# Mutational analysis of a minibinder against YceD

The target was the large ribosomal RNA subunit accumulation protein YceD from Desulfurobacteriaceae.

Target sequence: MKRKINLNEVTDKEPIKVDTEIQPSLLELPKEEVVSSTPFKLHIEVYKKPVGYDIYGRIEGEVELICSRCNKSFKEKMRKSFYYQLMPTSEITGGEIKAGDLDVKFADSDALDLAEVVKEQVLLNLPLKPLCDEQCQVPDVPFEEGSIEEDKRWEKLKTFKDKLKEKEK

Starting binder sequence: DEFEEAFYRLYINLVRYARRYGLVSRAVRRAFARLRRALERGGRDAIIRRYNEARFVVKRYYREKRRLESQ

Co-folded model of the target and the binder:
């Protein structure tokens, strides 16, 4: 059973393609979000780029979630395709973040941990407010609103930037 | 150093992105605070890890926003 891909073995002409299954014990999904899951089938393809790698794949399995409205557990099938770029930290440009830049992950390791890949993709595809049925009926509990964003937070970011510049001097 | 300065710029730009698109939730703020702390303390591995975590949380909220807009 293959659990890691050695990125050094990926070449321009020889991408690596793996089909495997990741057991739930290796995913270590957070219990507050996922009660249990089936094993997850993973198909993953790794392509070499002039800088970094393109990662394509799909996951298939089932998760047991807690309904955010009625608190009962329910099962939800998950069959999702994914893509991201894996880039070395030496290629950070510092430019403006665009939507596509959220698909860029930085890492300097030469190993790709398949359980971590599946864990990340499962969590990305969970609804933030799981509901067992849109018709589920209990009193609606609104999002917490006591955490009002204050303008002082953004001034702290400016002060933090200044502290980092002083540290560099 | 160039490494820390590069990640500081990424951090600031990620914060601006999250503000612009209404993605600043409690979870996103918490991830930003952890990354800020890592940048203050230094440490290559910690900074990379906290940045990837912050990017992940922002991406999760971005996907949810897009999902709701497509309904």

All structures and binding effects described here were predicted by computation, and none was measured in the laboratory.

## Round 1: E5D

E5D shortened an acidic side chain in binder helix 1 that only grazed target E168. The mutation was predicted to be neutral for binding. D5 made no persistent contact with the target, suggesting that little depended on this position. The starting design remained the parent sequence.

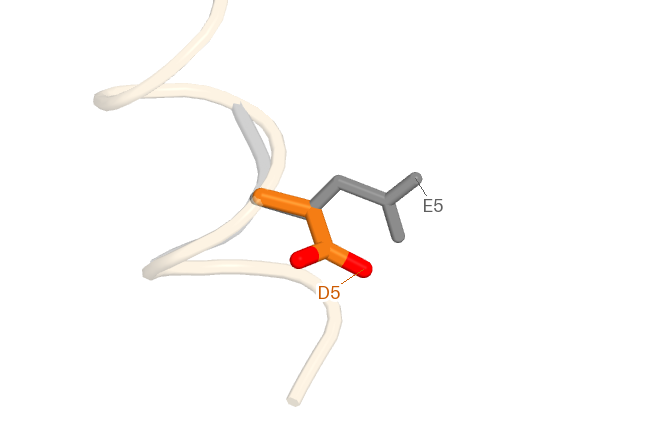
E5D, with the old binder overlaid on the new pose, the old side chain gray and the new one orange; target residues, blue in close-ups, are too distant to appear. Throughout, dashed lines are the polar contacts of just the one model drawn; some don't hold up in repeat predictions, and the text doesn't count them.

## Round 2: F3S

F3S removed an aromatic ring in helix 1 that rested against target T89. The variant was predicted to lower affinity and was set aside. S3 scarcely reached T89, and the binder shifted on the target, so the ring probably helped seat this end of the helix.

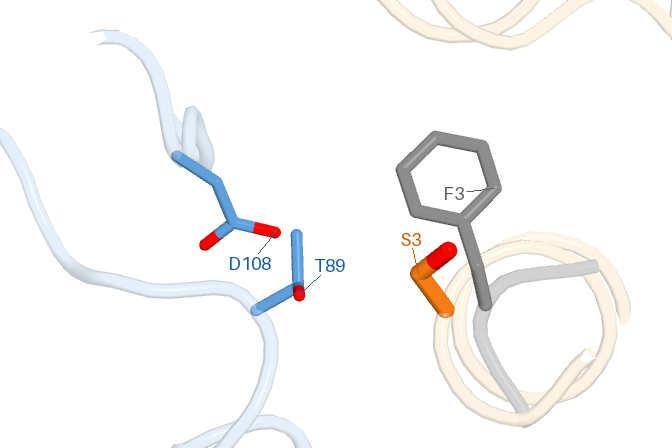
F3S near target T89 and D108, with the old binder overlaid on the new pose.

## Round 3: N13A

N13A truncated a helix 1 asparagine that hydrogen-bonded to the backbone of target G94 and G95 and lay against I97. The modelled complex stayed about as stable as before, and the mutation was not adopted. A13 kept only the I97 contact. The hydrogen bonds may have contributed little overall, as can happen when a polar group gives up water to form them.

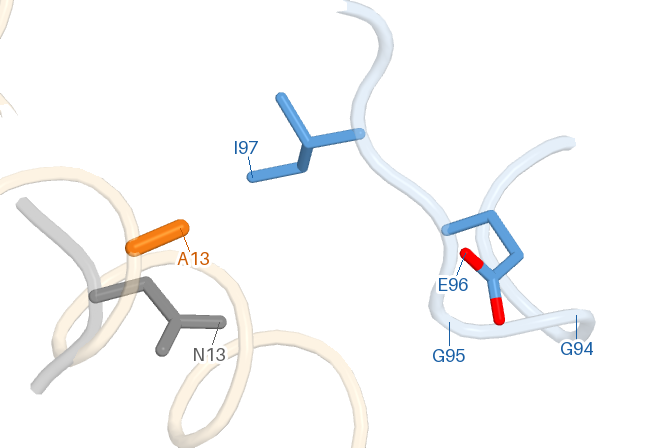
N13A beside target G94, G95, E96 and I97.

## Round 4: Y17F

Y17F removed the hydroxyl from a helix 1 ring that contacted target I97, K98, A99 and L102. Given this mutation, binding was expected to improve greatly, and the variant became the parent sequence.

F17 touched the same four residues. Elsewhere, binder R60 gained a hydrogen bond to the backbone of target L126, and binder R63 met target L124. The largely nonpolar patch around the ring probably suited phenylalanine because it preserved the packing without the cost of burying a hydroxyl.

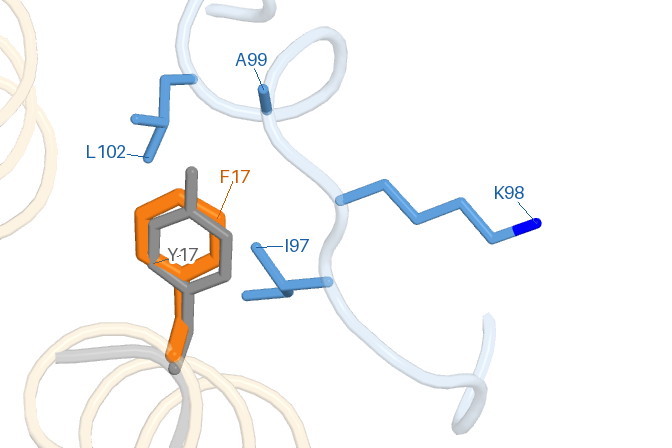
Y17F among target I97, K98, A99 and L102, with the old binder overlaid on the new pose.

## Round 5: N13L

N13L placed a branched, nonpolar side chain where the binder's asparagine bonded to the backbone of target G94 and G95 and touched I97. The predicted effect on binding was strongly negative, so the parent sequence was kept.

L13 lay against G95 and I97 without the hydrogen bonds. Binder R55 also lost its packing with target V104 and K105, and binder R60 lost its bond to the target L126 backbone. Because alanine had been tolerated, albeit before Y17F, the missing bonds at position 13 seemed an insufficient explanation. More likely, leucine fitted poorly against the glycine-rich loop and disturbed the wider interface.

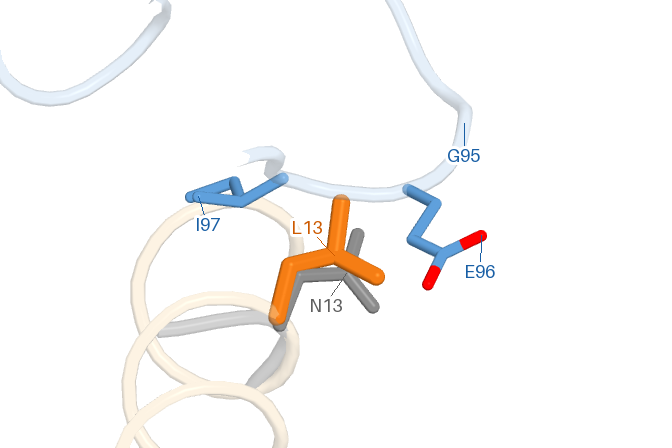
N13L beside target G95, E96 and I97, with the old binder overlaid on the new pose.

## Round 6: R20K

R20K exchanged one basic residue for another at a helix 1 position that formed a salt bridge with target E96. For binding, the mutation was computed to be neutral, and it was not retained. K20 only brushed E96, implying that a close ion pair was dispensable here.

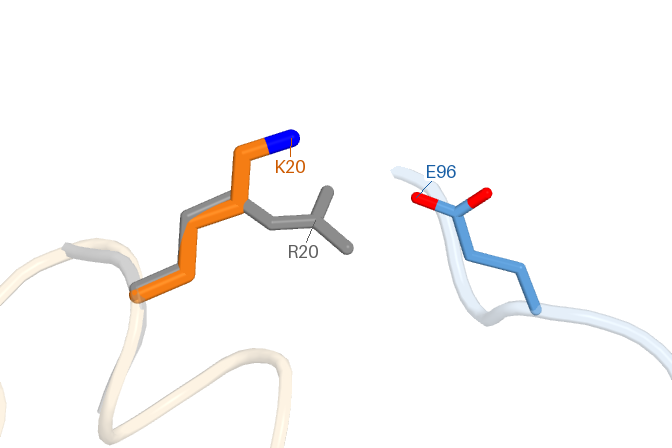
R20K and target E96, with the old binder overlaid on the new pose.

## Round 7: I48W

I48W enlarged a helix 3 side chain that sat against target T89. The variant was classed as affinity-lowering in the prediction and was discarded. W48 reached target A107 as well as T89, and binder R60 gained contact with target L123. However, binder R55 lost its packing with target V104, and R60 lost its bond to the target L126 backbone. The bulky indole may have nudged the helix away from more useful interactions.

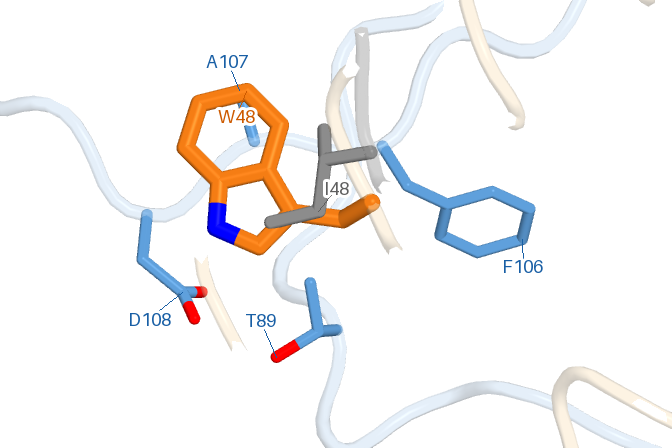
I48W near target T89, F106, A107 and D108.

## Round 8: R44N

R44N replaced a helix 3 arginine that hydrogen-bonded to target T89 and formed a salt bridge with D108. With this mutation, the complex was predicted to hold much as before, and the parent sequence stood. N44 had no lasting target contact, which suggested that both polar interactions added little net stability.

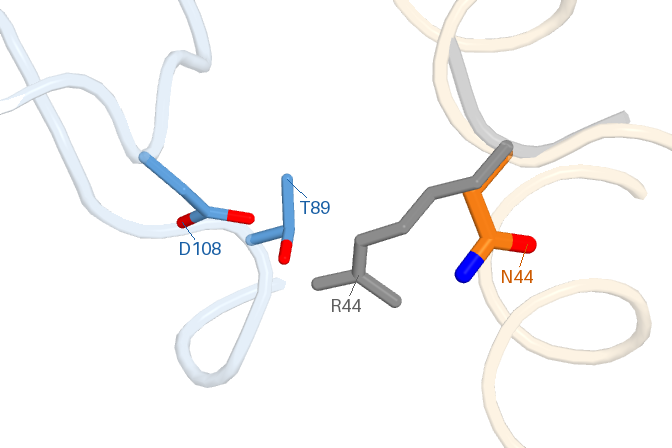
R44N near target T89 and D108.

## Round 9: E40D

E40D shortened a helix 2 glutamate that had no stable partner on the target. Binding was expected to be essentially unaltered, and the mutation was not carried forward. D40 also stayed clear of the target, consistent with a conservative change outside the interface.

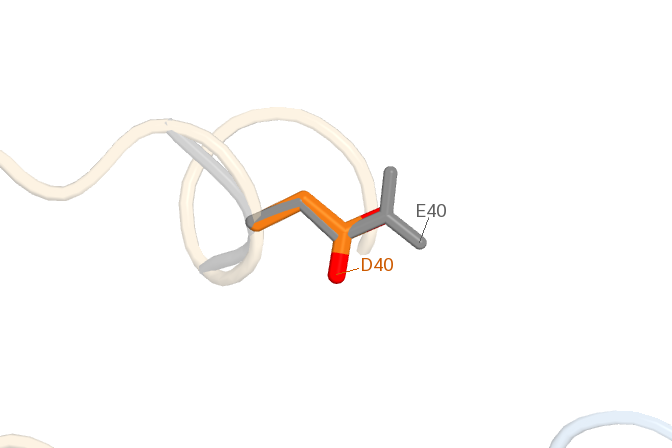
E40D, with the old binder overlaid on the new pose and no target residue near enough to show.

## Round 10: N52S

N52S altered a helix 3 residue that touched target K105 and hydrogen-bonded to the F106 backbone. Its computed effect on binding was neutral, leaving the parent sequence unchanged. S52 kept neither interaction. Binder R55 lost its hold on target V104 and came near the like-charged K105, while binder R60 lost contact with target L124. The contacts did not explain why these losses were tolerated.

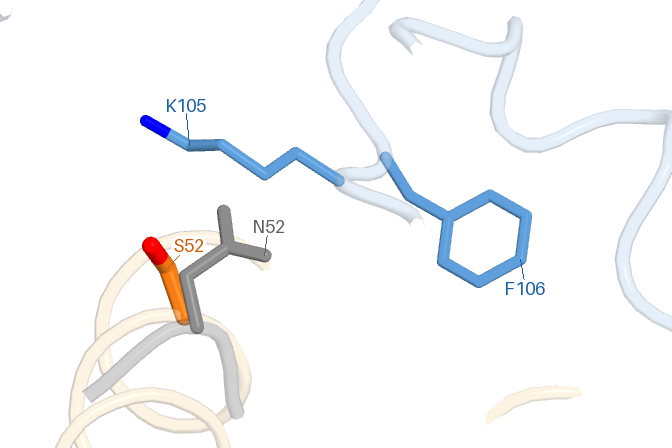
N52S beside target K105 and F106.

## Round 11: R36K

R36K changed a helix 2 arginine that made no consistent target contact in the parent sequence. The mutation was modelled as neutral for binding and was not kept. K36 preserved the charge and likewise found no steady partner, which probably accounted for the result.

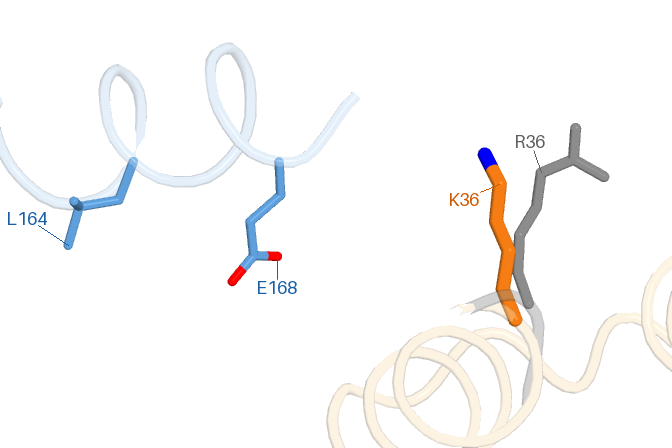
R36K with target L164 and E168.

## Round 12: F56L

F56L put a smaller, aliphatic side chain in place of a helix 3 ring that lay against target E120, L123 and L124. The variant was predicted to enhance affinity and became the parent sequence, now carrying Y17F and F56L.

L56 touched only E120. Binder R60 gained packing against target L126 and lost its hydrogen bond to the target L123 backbone. Leucine may have let the binder settle more comfortably against this target helix, although the contacts alone did not account for the gain.

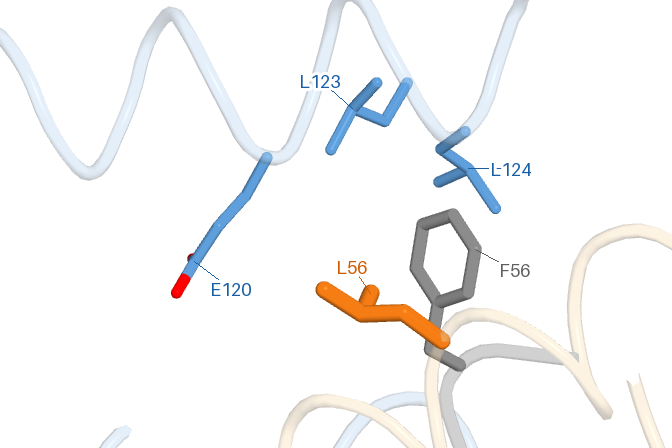
F56L facing target E120, L123 and L124.

## Round 13: Y61H

Y61H introduced a smaller, more polar ring at a helix 3 position that leaned on target L128. The modelled complex remained about as strong, and the mutation was not adopted. H61 still met L128, so either ring appeared able to supply this contact.

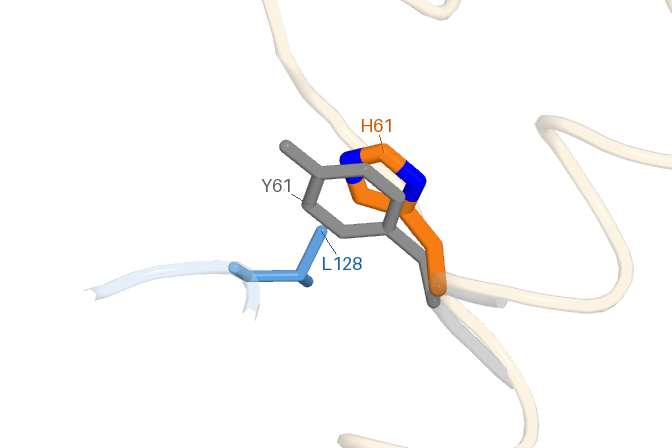
Y61H beside target L128.

## Round 14: V15I

V15I added one carbon to a helix 1 residue with no persistent target contact in the parent sequence. Given this change, expected binding was about the same, and the parent sequence was retained. I15 did not engage the target either. Binder L10 lost its contact with target I97, apparently at little cost.

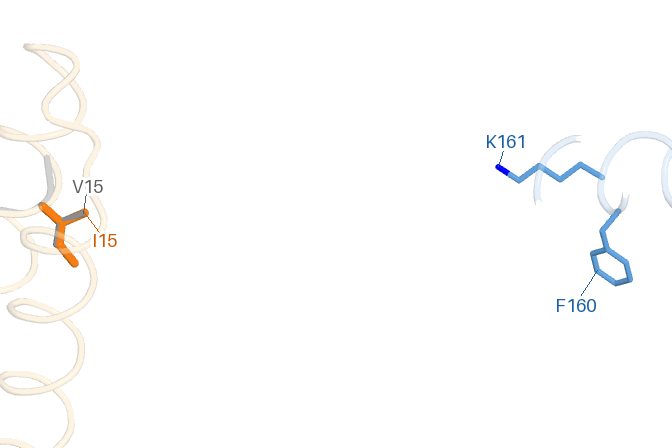
V15I with target F160 and K161.

## Round 15: R55E

R55E reversed the charge of a helix 3 residue that hydrogen-bonded to the backbone of target L102 and V104 and lay along both residues and K105. The predicted effect on binding was negative, and the mutation was rejected.

E55 kept only the packing against L102. Binder V58 lost contact with that residue, while binder L56 gained contact with target L124. Glutamate is shorter than arginine and cannot donate hydrogen bonds to backbone carbonyls, which probably explained the loss.

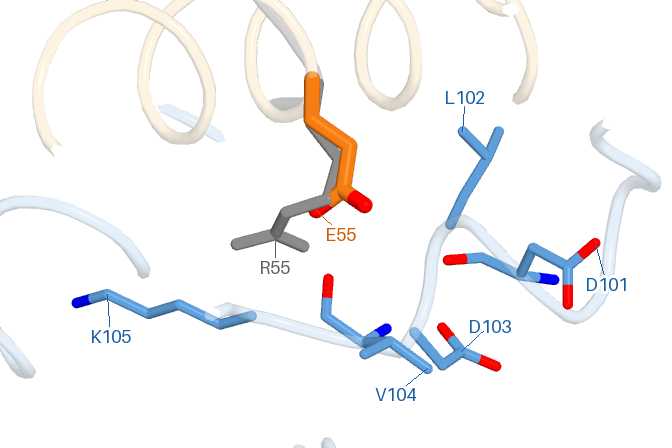
R55E alongside target D101, L102, D103, V104 and K105.

## Round 16: R63K

R63K replaced a helix 3 arginine that hydrogen-bonded to target N125. For binding to the target, the mutation was predicted to be neutral, and it was not carried forward. K63 also bonded to N125, suggesting that either long, basic donor could serve.

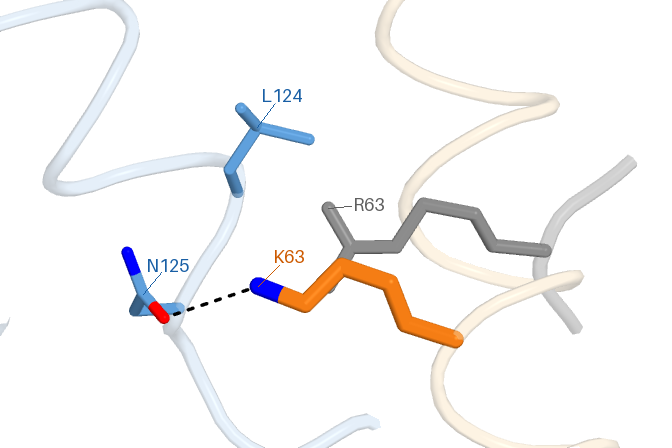
R63K near target L124 and N125.

## Final design

The best design combined Y17F and F56L. It was predicted to bind far better than the starting design, and its interface was modelled with confidence.

Final binder sequence: DEFEEAFYRLYINLVRFARRYGLVSRAVRRAFARLRRALERGGRDAIIRRYNEARLVVKRYYREKRRLESQ

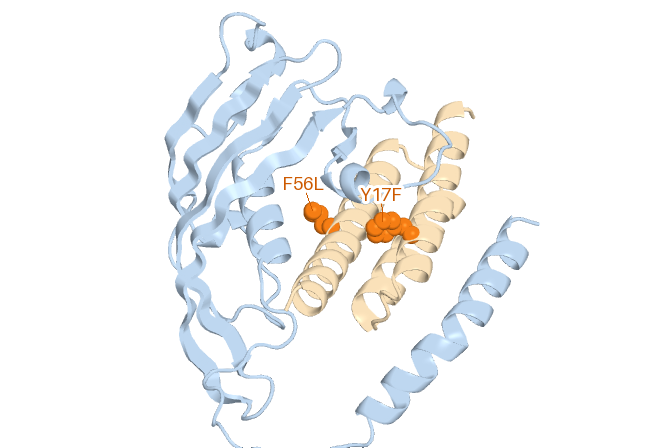
The whole final complex, with the target pale blue, the binder pale orange and the side chains that differ from the start shown as orange spheres.

## What the predictions favored

Two binder helices carried the modelled interface. Helix 1 followed the target from T89 through the glycine-rich loop to L102. Helix 3 covered target L102 to F106 and the stretch from E120 to L128. Binder L10, Y51, K59, R60 and Y62 took part but were never mutated, so their preferences remained untested.

The predictions favored a hydroxyl-free aromatic ring at binder position 17, against target I97, A99 and L102, and leucine over phenylalanine at position 56. They also favored keeping phenylalanine at 3 and the moderately sized isoleucine at 48, both against target T89, together with arginine at 55 to bond to the target backbone. Position 13 suited a compact residue, either asparagine or alanine.

The changes to avoid were serine at 3, leucine at 13, tryptophan at 48 and glutamate at 55. The single substitutions tried at binder positions 5, 15, 20, 36, 40, 44, 52, 61 and 63 made little predicted difference. Overall, the predictions favored nonpolar side chains sized to their sites and an intact R55 contact with the target backbone, while several other polar contacts appeared individually expendable.